# Swapping side chains on a nanobody against SdhE

The target was the bacterial FAD assembly factor SdhE.

Target sequence: MDILRKKLLFRSSHRGTKEMDILLGTFFKDNYDLLNEKELLEFKLLLMITDKALSDWLIMGKNAPEIDNIEISKRLKEYVIKRALKN

Starting nanobody (numbered sequentially, not by an antibody scheme): QVQLQESGGGLVQAGGSLRLSCAASGSVSSIDIMGWYRQAPGKQREFVAISLDTTTLYAGSVKGRFTISRDNAKNTVYLQMNSLEPEDTAVYYCNVDTVYGEYWGQGTQVTVSA

Folding the sequences together gives this model.
């Protein structure tokens, strides 16, 4: 695991609310070997978005073009849907 | 390795405008993150604006007043700062994030007088 991936794993699990920490941390842990260089940097952008904005977009389905423009956000949405269906 | 040189800082009255420039030397690609952070005296460095490819993000405190733009041919990122307030007074740092490392400029002072 390279330095960037290790750093992002830690930051995604320690950024704010428990709900967002669990969700982003597990998404990154499950996918970190599958992400290319662009996707790693895009995930870093997702970590900079406030928990409220991210939760509104991800959980409440509110429009957020600035988040939708980060291409890895689509994989995050798919991950959340897949995880919800499994339960 | 990436070296960064900021320019465009200075003293301006509240309500005024400044444009910061940051020229990068070395290997920077359109998928690398380029952006601006700032640090006021006695405070932690805070995010201002970043650009990755066609995506931009802004801190809430500057949204609508500041605009980041990028010229990949010149390896240069710009920050257009309008409607400046005294609370914007800080040292502004250029930042480039790549998968190989984080790179920082030396900073340029922006001072906004009331």
């Amino acid at each position: 695991m390279d330095i960037l991936r290790k750093k992002l794993l830690f930051r995604s699990s320690h950024r704010g609310t428990k709900e967002m920490d669990i969700l982003l941390g597990t998404f990154f842990k499950d996918n970190y070997d599958l992400l290319n260089e662009k996707e790693l940097l895009e995930f870093k952008l997702l970590l900079m978005i406030t928990d409220k904005a991210l939760s509104d977009w991800l959980i409440m389905g509110k429009n957020a073009p600035e988040i939708d423009n980060i291409e890895i956000s689509k994989r995050l949405k798919e991950y959340v849907i897949k995880r919800a269906l499994k339960n | 390795q990436v070296q960064l040189q900021e320019s465009g800082g200075g003293l301006v009255q509240a309500g005024g405008s400044l444009r910061l420039s940051c020229a990068a030397s070395g290997s920077v690609s359109s998928i690398d993150i380029m952006g601006w952070y700032r640090q006021a005296p006695g405070k932690q460095r805070e995010f201002v604006a970043i650009s990755l490819d066609t995506t931009t993000l802004y801190a809430g405190s500057v949204k609508g007043r500041f605009t980041i733009s990028r010229d990949n041919a010149k390896n240069t990122v710009y920050l257009q700062m309008n409607s400046l307030e005294p609370e914007d007074t800080a040292v502004y740092y250029c930042n480039v994030d790549t998968v190989y490392g984080e790179y920082w400029g030396q900073g340029t002072q922006v001072t906004v007088s009331a």

Every structure and binding effect here was predicted by computer, so each is a plausible estimate and none is a measurement.

## Candidate 1: V99Y

V99Y had no expected effect on affinity, and the starting nanobody remained the working design. In the binder's CDR3, valine had rested against target L4, E37 and L41. Tyrosine kept L4 and E37, traded L41 for L40, and hydrogen-bonded to target D2 and R5. Extra hydrogen bonds need not pay, since exposed polar groups already bond to water.

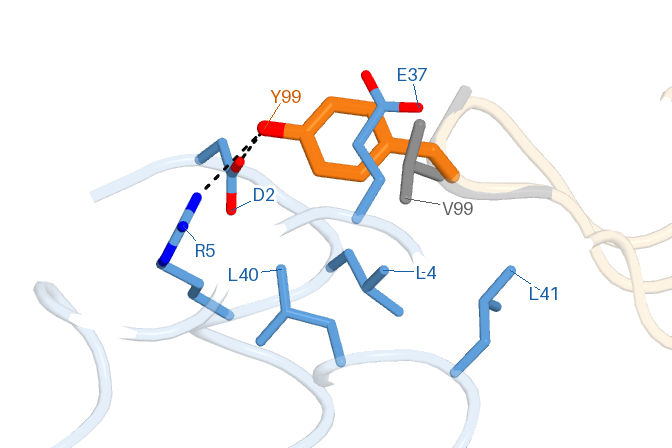
V99Y beside target D2, L4, R5, E37, L40 and L41, with the old side chain gray, the new one orange and target residues blue. Throughout, dashed lines are the polar contacts of just the one model drawn; a bond that most other predictions lack is treated as absent in the text.

## Candidate 2: I50T + D97E

The I50T + D97E variant was predicted to outperform the working design, and replaced it. In CDR2, isoleucine 50 had touched target L45 and M48, while the smaller threonine reached only M48. In CDR3, aspartate 97 had formed a salt bridge with target K44, whereas glutamate simply lay against it. Binder E102 also lost its bridge to K44. These contacts do not explain the gain, and neither swap can be credited alone.

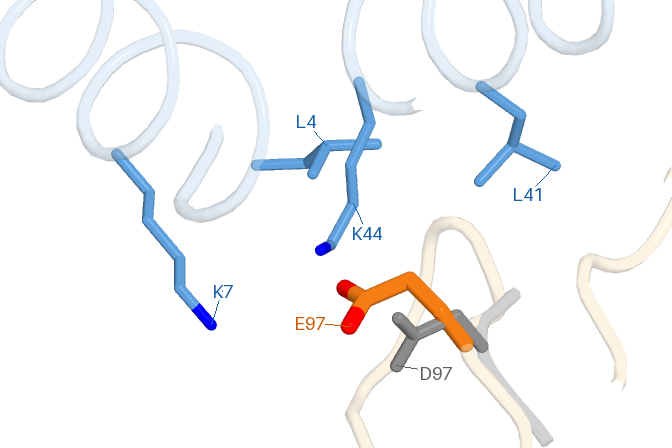
D97E near target L4, K7, L41 and K44.

## Candidate 3: T50I + L52Q

Under T50I + L52Q, predicted affinity went down, and both swaps were dropped. The binder adopted a different pose, with isoleucine 50 meeting target L41 and L45 instead of M48. Leucine 52, also in CDR2, had spanned target K38, L41, E42 and L45, but glutamine retained only L41. A polar amide may have covered this partly hydrophobic helix face poorly, though it was not tested alone.

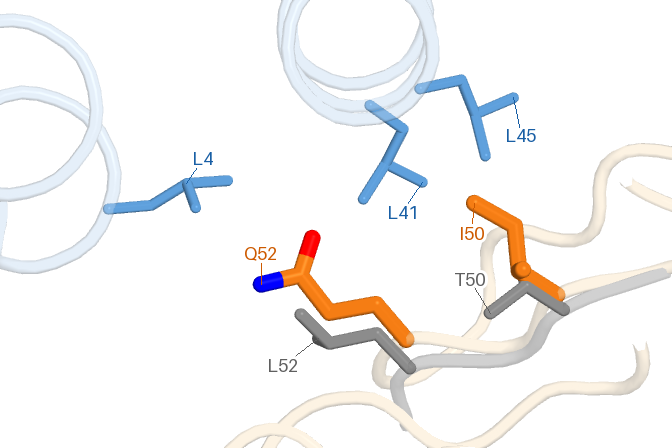
T50I + L52Q near target L4, L41 and L45, with the old binder laid onto the new pose.

## Candidate 4: L57G + V99I

After L57G + V99I, computed affinity was far lower, and the candidate was discarded. CDR2 leucine 57 had covered target L45, E66 and I70, and valine 99 had met target L4, E37 and L41. The variant could not be placed reliably. Glycine removes the side chain and loosens the backbone, making it the likelier cause, although the pair leaves that unproven.

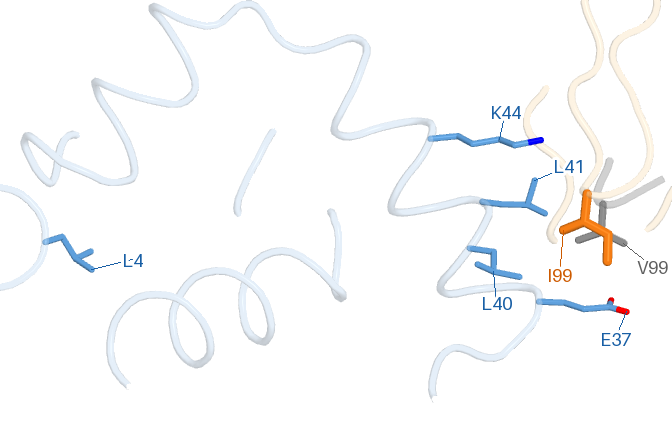
V99I near target L4, E37, L40, L41 and K44.

## Candidate 5: D53E

No change in affinity was expected from D53E, so aspartate stayed. This CDR2 residue formed a salt bridge with target K38. Glutamate preserved the bridge and also lay along the lysine, while binder I31 gained contact with target L41. The negative charge apparently mattered more than side-chain length.

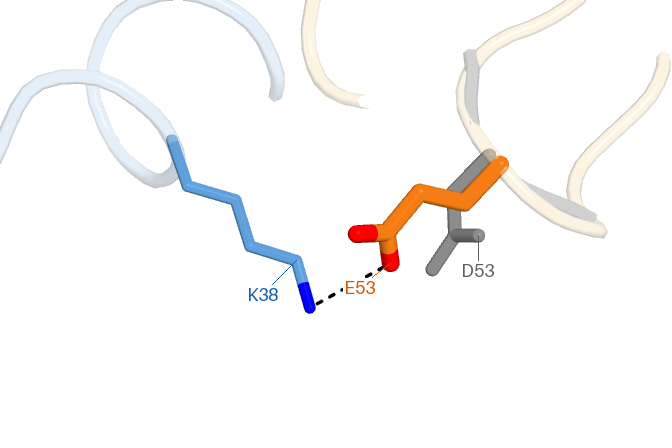
D53E beside target K38.

## Candidate 6: I33N

The modelled binding of I33N fell far short of the working design's, and the swap was rejected. CDR1 isoleucine 33 had nestled among target L41, K44 and L45, and with asparagine no trustworthy complex emerged. Leucines and the carbon stem of a lysine offer an amide no hydrogen-bond partners, so burying one there was probably costly.

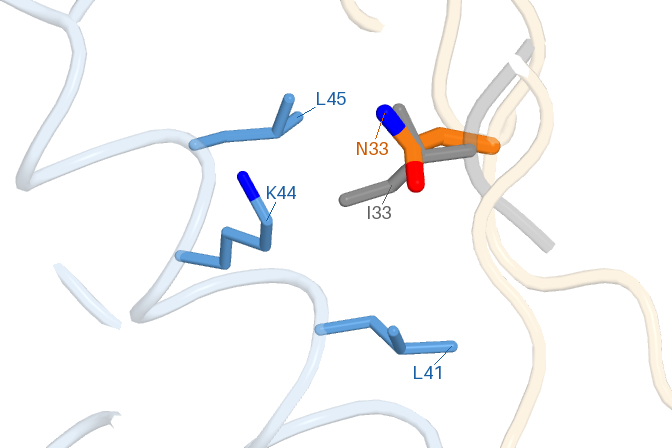
I33N near target L41, K44 and L45, with the variant laid onto the earlier design's pose.

## Candidate 7: I33N + D53E

Under I33N + D53E, expected affinity dropped steeply, and neither swap was kept. Without a dependable pose, neither position 33's contacts with target L41, K44 and L45 nor position 53's bridge to target K38 could be traced. Since D53E alone was neutral and I33N alone was very damaging, the asparagine most likely accounted for the loss.

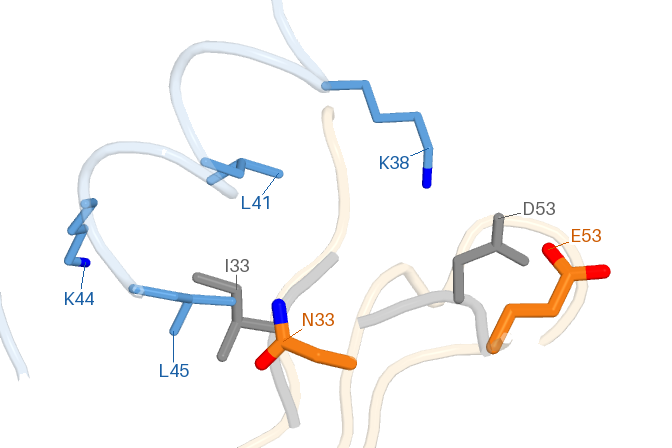
I33N + D53E near target K38, L41, K44 and L45.

## Candidate 8: L52R

After L52R, predicted affinity was about the same, and the working design stood. Leucine had touched target K38, L41, E42 and L45. In a different pose, arginine lay against target L4 and L41 and formed a salt bridge with E37. The charge pair may have offset the lost packing, but this did not show that arginine fitted the original arrangement.

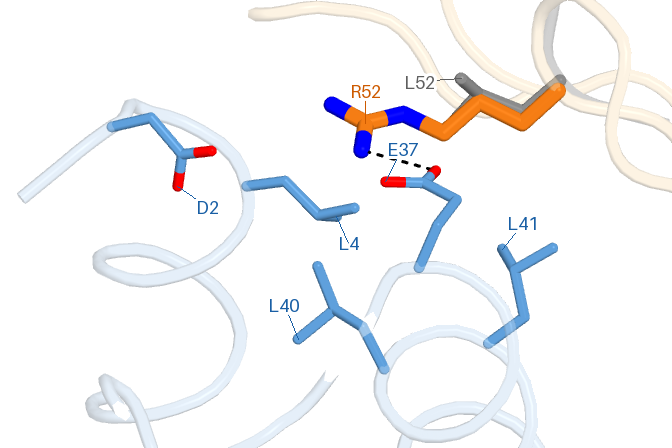
L52R near target D2, L4, E37, L40 and L41, with the old binder laid onto the new pose.

## Candidate 9: I33V + L52F

The predicted effect of I33V + L52F was detrimental, and the pair was set aside. Both original residues had pressed on target L41 and L45, and the variant's placement was uncertain. Each swap kept hydrophobic character while changing shape: valine may have left a gap, or phenylalanine may have crowded the helix.

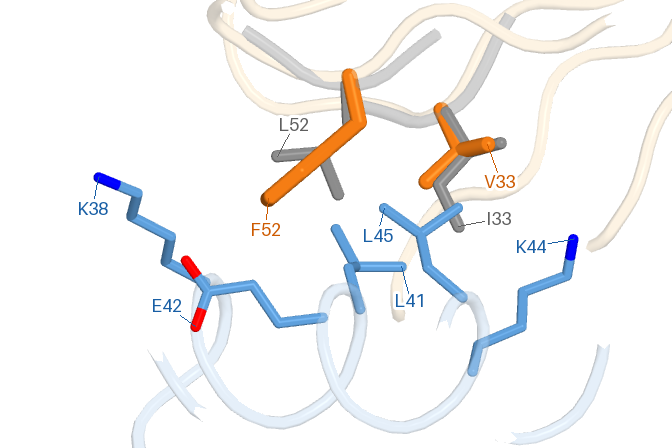
I33V + L52F near target K38, L41, E42, K44 and L45.

## Candidate 10: D32E + V99S

In the prediction, D32E + V99S roughly matched the working design, which was retained. CDR1 position 32 only grazed target L41 with either acid. Serine 99 gave up valine's contacts with target L4 and L41 but stayed against E37 and hydrogen-bonded to it. Together with the tyrosine result, this suggested that position 99 tolerated quite different uncharged side chains.

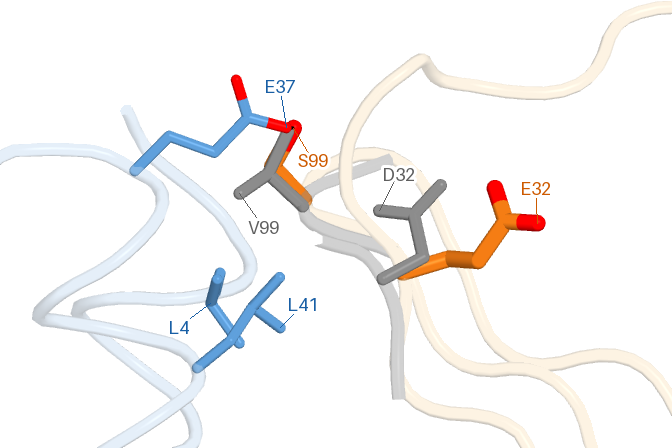
D32E + V99S near target L4, E37 and L41.

## Candidate 11: L57R

Under L57R, modelled affinity fell sharply, so leucine stayed. It had lain across target L45, E66 and I70, whereas the arginine variant found no credible pose. Although E66 offered an opposite charge, a long cationic side chain probably suited the neighbouring hydrophobic residues badly. Like the glycine variant, this pointed to a need for nonpolar bulk at 57.

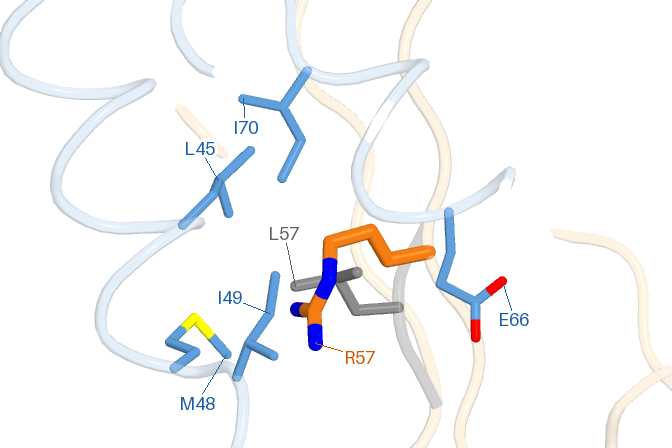
L57R near target L45, M48, I49, E66 and I70.

## Candidate 12: I33F

After I33F, expected affinity was lower, and the swap was not adopted. Phenylalanine met the same target residues as isoleucine, L41, K44 and L45, and binder D32 moved against L41. However, binder I31 lost target K38, binder E97 lost target K44, and binder T55 lost its hydrogen bond to the backbone of target N69. The ring seemed to fit at its neighbours' expense.

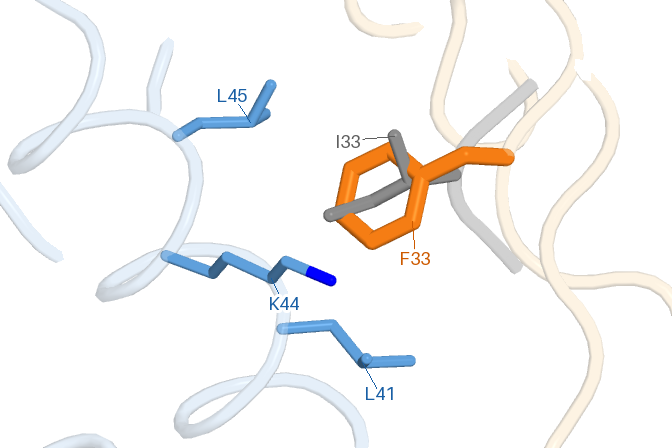
I33F against target L41, K44 and L45.

## Candidate 13: D53F

The computed effect of D53F on affinity was unfavourable, and aspartate was kept. Phenylalanine could not reproduce the salt bridge with target K38, and the binder's position became doubtful. Given that glutamate had been tolerated, losing the charge was a plausible cause, though the ring's bulk may have contributed.

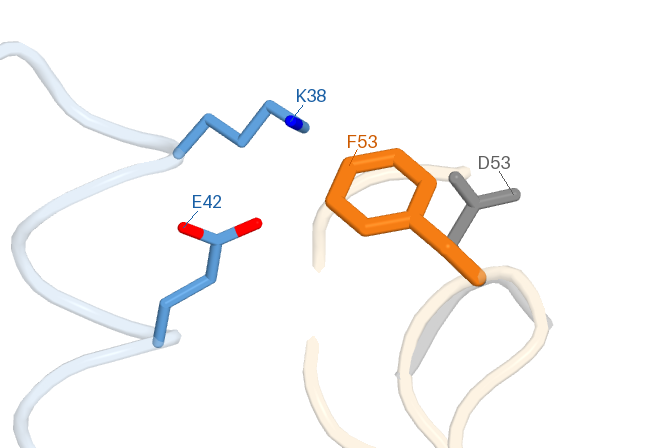
D53F near target K38 and E42.

## Candidate 14: E97K + T98A

E97K + T98A was predicted to bind far more weakly than the working design and was discarded. In CDR3, glutamate 97 had rested on target K44, while threonine 98 only brushed target L4 and L41. No convincing complex formed. A lysine near target K7 and K44 should be repelled, which made the charge reversal the stronger suspect, though it was not isolated.

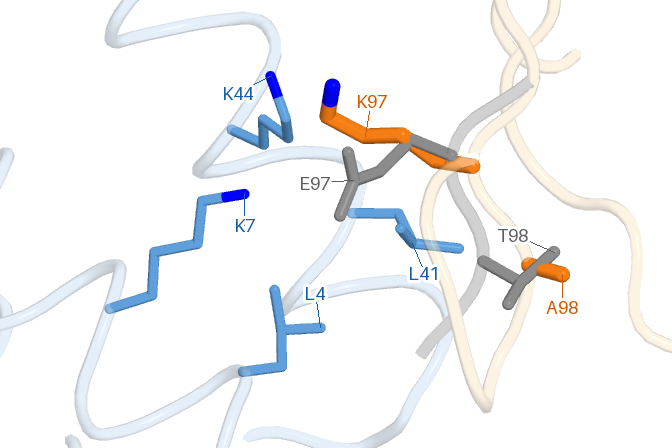
E97K + T98A near target L4, K7, L41 and K44, with the variant laid onto the earlier design's pose.

## Candidate 15: I33K + T98L

Under I33K + T98L, predicted affinity plunged, and both swaps were abandoned. The variant had no reliable placement. Lysine 33 would bring a charge between target L41 and L45, beside the like-charged K44, which probably hurt much as asparagine had. Leucine's effect at 98, where threonine had made only slight contact, could not be separated out.

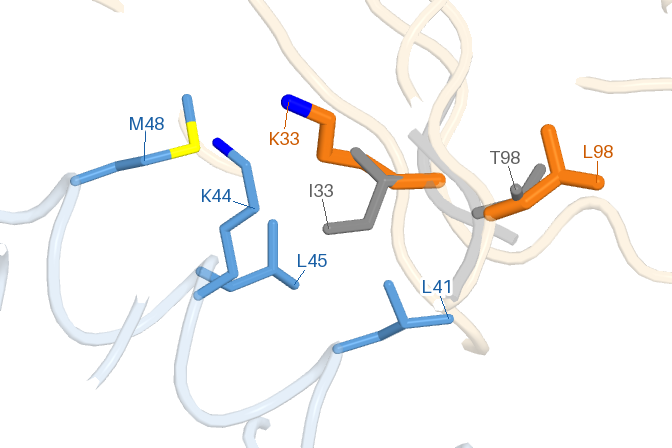
I33K + T98L near target L41, K44, L45 and M48, with the variant laid onto the earlier design's pose.

## Candidate 16: V99R + Y100A

After V99R + Y100A, computed affinity was lower, and the working design was unchanged. Valine 99 had contacted target L4, E37 and L41, and its CDR3 neighbour tyrosine 100 had skimmed E37. The new pose was too uncertain to interpret. Arginine may have been unwelcome near target R5, or alanine may have altered the loop.

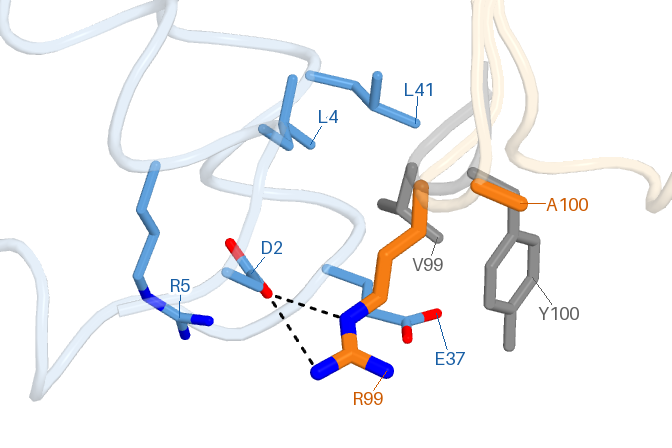
V99R + Y100A near target D2, L4, R5, E37 and L41.

## Candidate 17: I31W + L57I

The expected effect of I31W + L57I was harmful, so neither was carried forward. In CDR1, isoleucine 31 had touched target E37 and K38, but the larger tryptophan touched only K38. Isoleucine 57 kept target L45 while losing leucine's contacts with E66 and I70, perhaps because it branches closer to the backbone. Binder E102 also lost its salt bridge to target K7. Either swap could have been responsible.

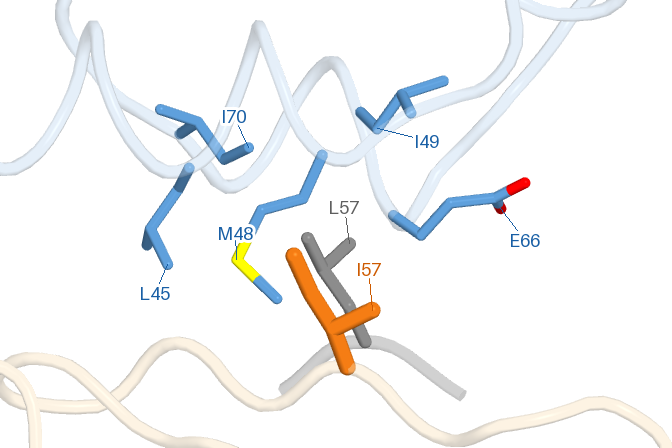
L57I near target L45, M48, I49, E66 and I70.

## Candidate 18: D32N

The D32N variant surpassed the working design in predicted binding and took its place. Asparagine, like aspartate, made only glancing contact with target L41, while binder V99 gained contact with target L40. Removing a negative charge at nearly constant size may have helped the loops settle, consistent with the lack of gain when glutamate kept that charge. The direct contacts explained little.

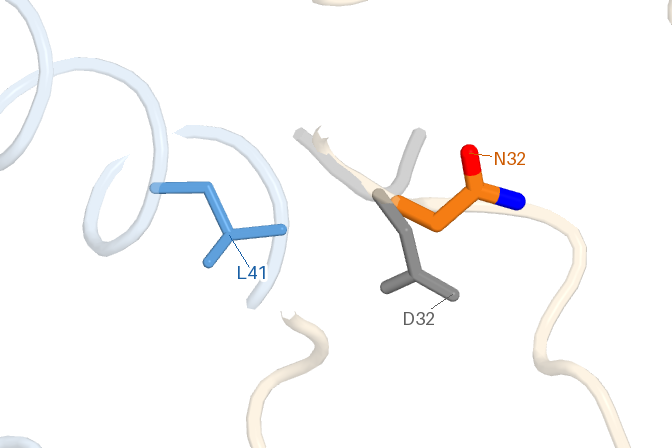
D32N beside target L41.

## Candidate 19: T50L + Y100T

Under T50L + Y100T, modelled affinity went up, and this became the working design. Threonine 50 had reached only target M48, whereas leucine covered both L45 and M48, and binder framework residue Y37 also came against M48. Tyrosine 100 had by then been hydrogen-bonding to target E37, but threonine made no lasting contact.

Binder T55 lost target L45, binder E97 stopped lying against target K44, and binder V99 lost a backbone hydrogen bond with target M1. Fuller burial of M48 may have outweighed these losses, though the swaps were not separated. Hydrophobicity alone could not be the explanation, since isoleucine at 50 had belonged to two weaker-predicted designs.

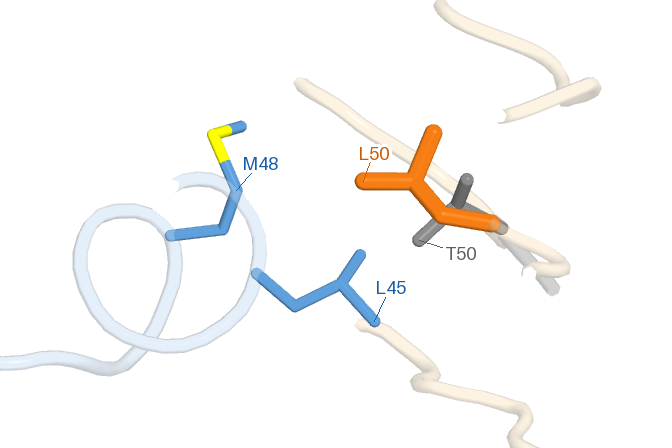
T50L against target L45 and M48.

## The final design

Candidate 19 was the best overall, differing from the start by D32N + I50L + D97E + Y100T. It was predicted to bind far better than the starting nanobody, with moderate confidence in the modelled interface.

Final sequence: QVQLQESGGGLVQAGGSLRLSCAASGSVSSINIMGWYRQAPGKQREFVALSLDTTTLYAGSVKGRFTISRDNAKNTVYLQMNSLEPEDTAVYYCNVETVTGEYWGQGTQVTVSA

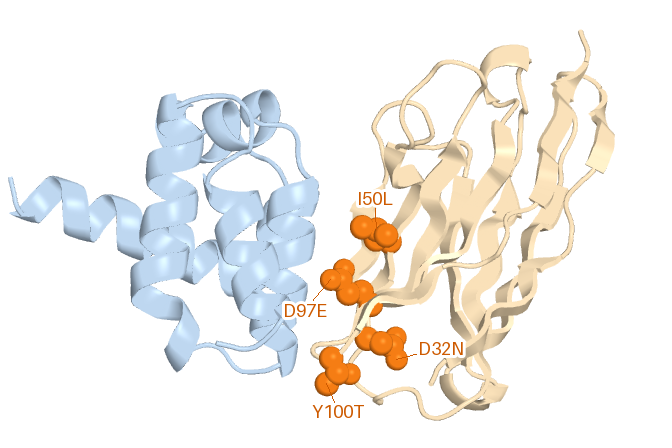
The final complex, with the target pale blue, the binder pale orange and side chains that differ from the start shown as orange spheres.

## What the predictions favored

The predictions favored medium-sized aliphatic side chains over the helical surface formed by target L41, L45 and M48. Binder I33, L50, L52 and L57 converged on L45, with Y37 and F47 helping to cover M48. Isoleucine at 33 and leucine at 57 appeared especially important, as every candidate that replaced either fared worse. Leucine also suited 52, where arginine broke even only in another pose.

Around that core, the models favored acidic residues facing the target's lysines. In the final design, binder D53 paired with K38, E97 with K7 and K44, and E102 with K7, and either acid served at 53. Binder K63 supplied the opposite charge to target E66, while binder T55 hydrogen-bonded to the backbone of target N69.

At the edge, neutral asparagine was preferred at binder position 32, position 99 accepted valine, tyrosine or serine, and tyrosine at 100 was dispensable alongside L50. The predictions argued against polar or aromatic residues at 33, arginine at 57 and phenylalanine at 53. On the weaker evidence of paired swaps, they also discouraged glycine at 57 and positive charge at 97 or 99.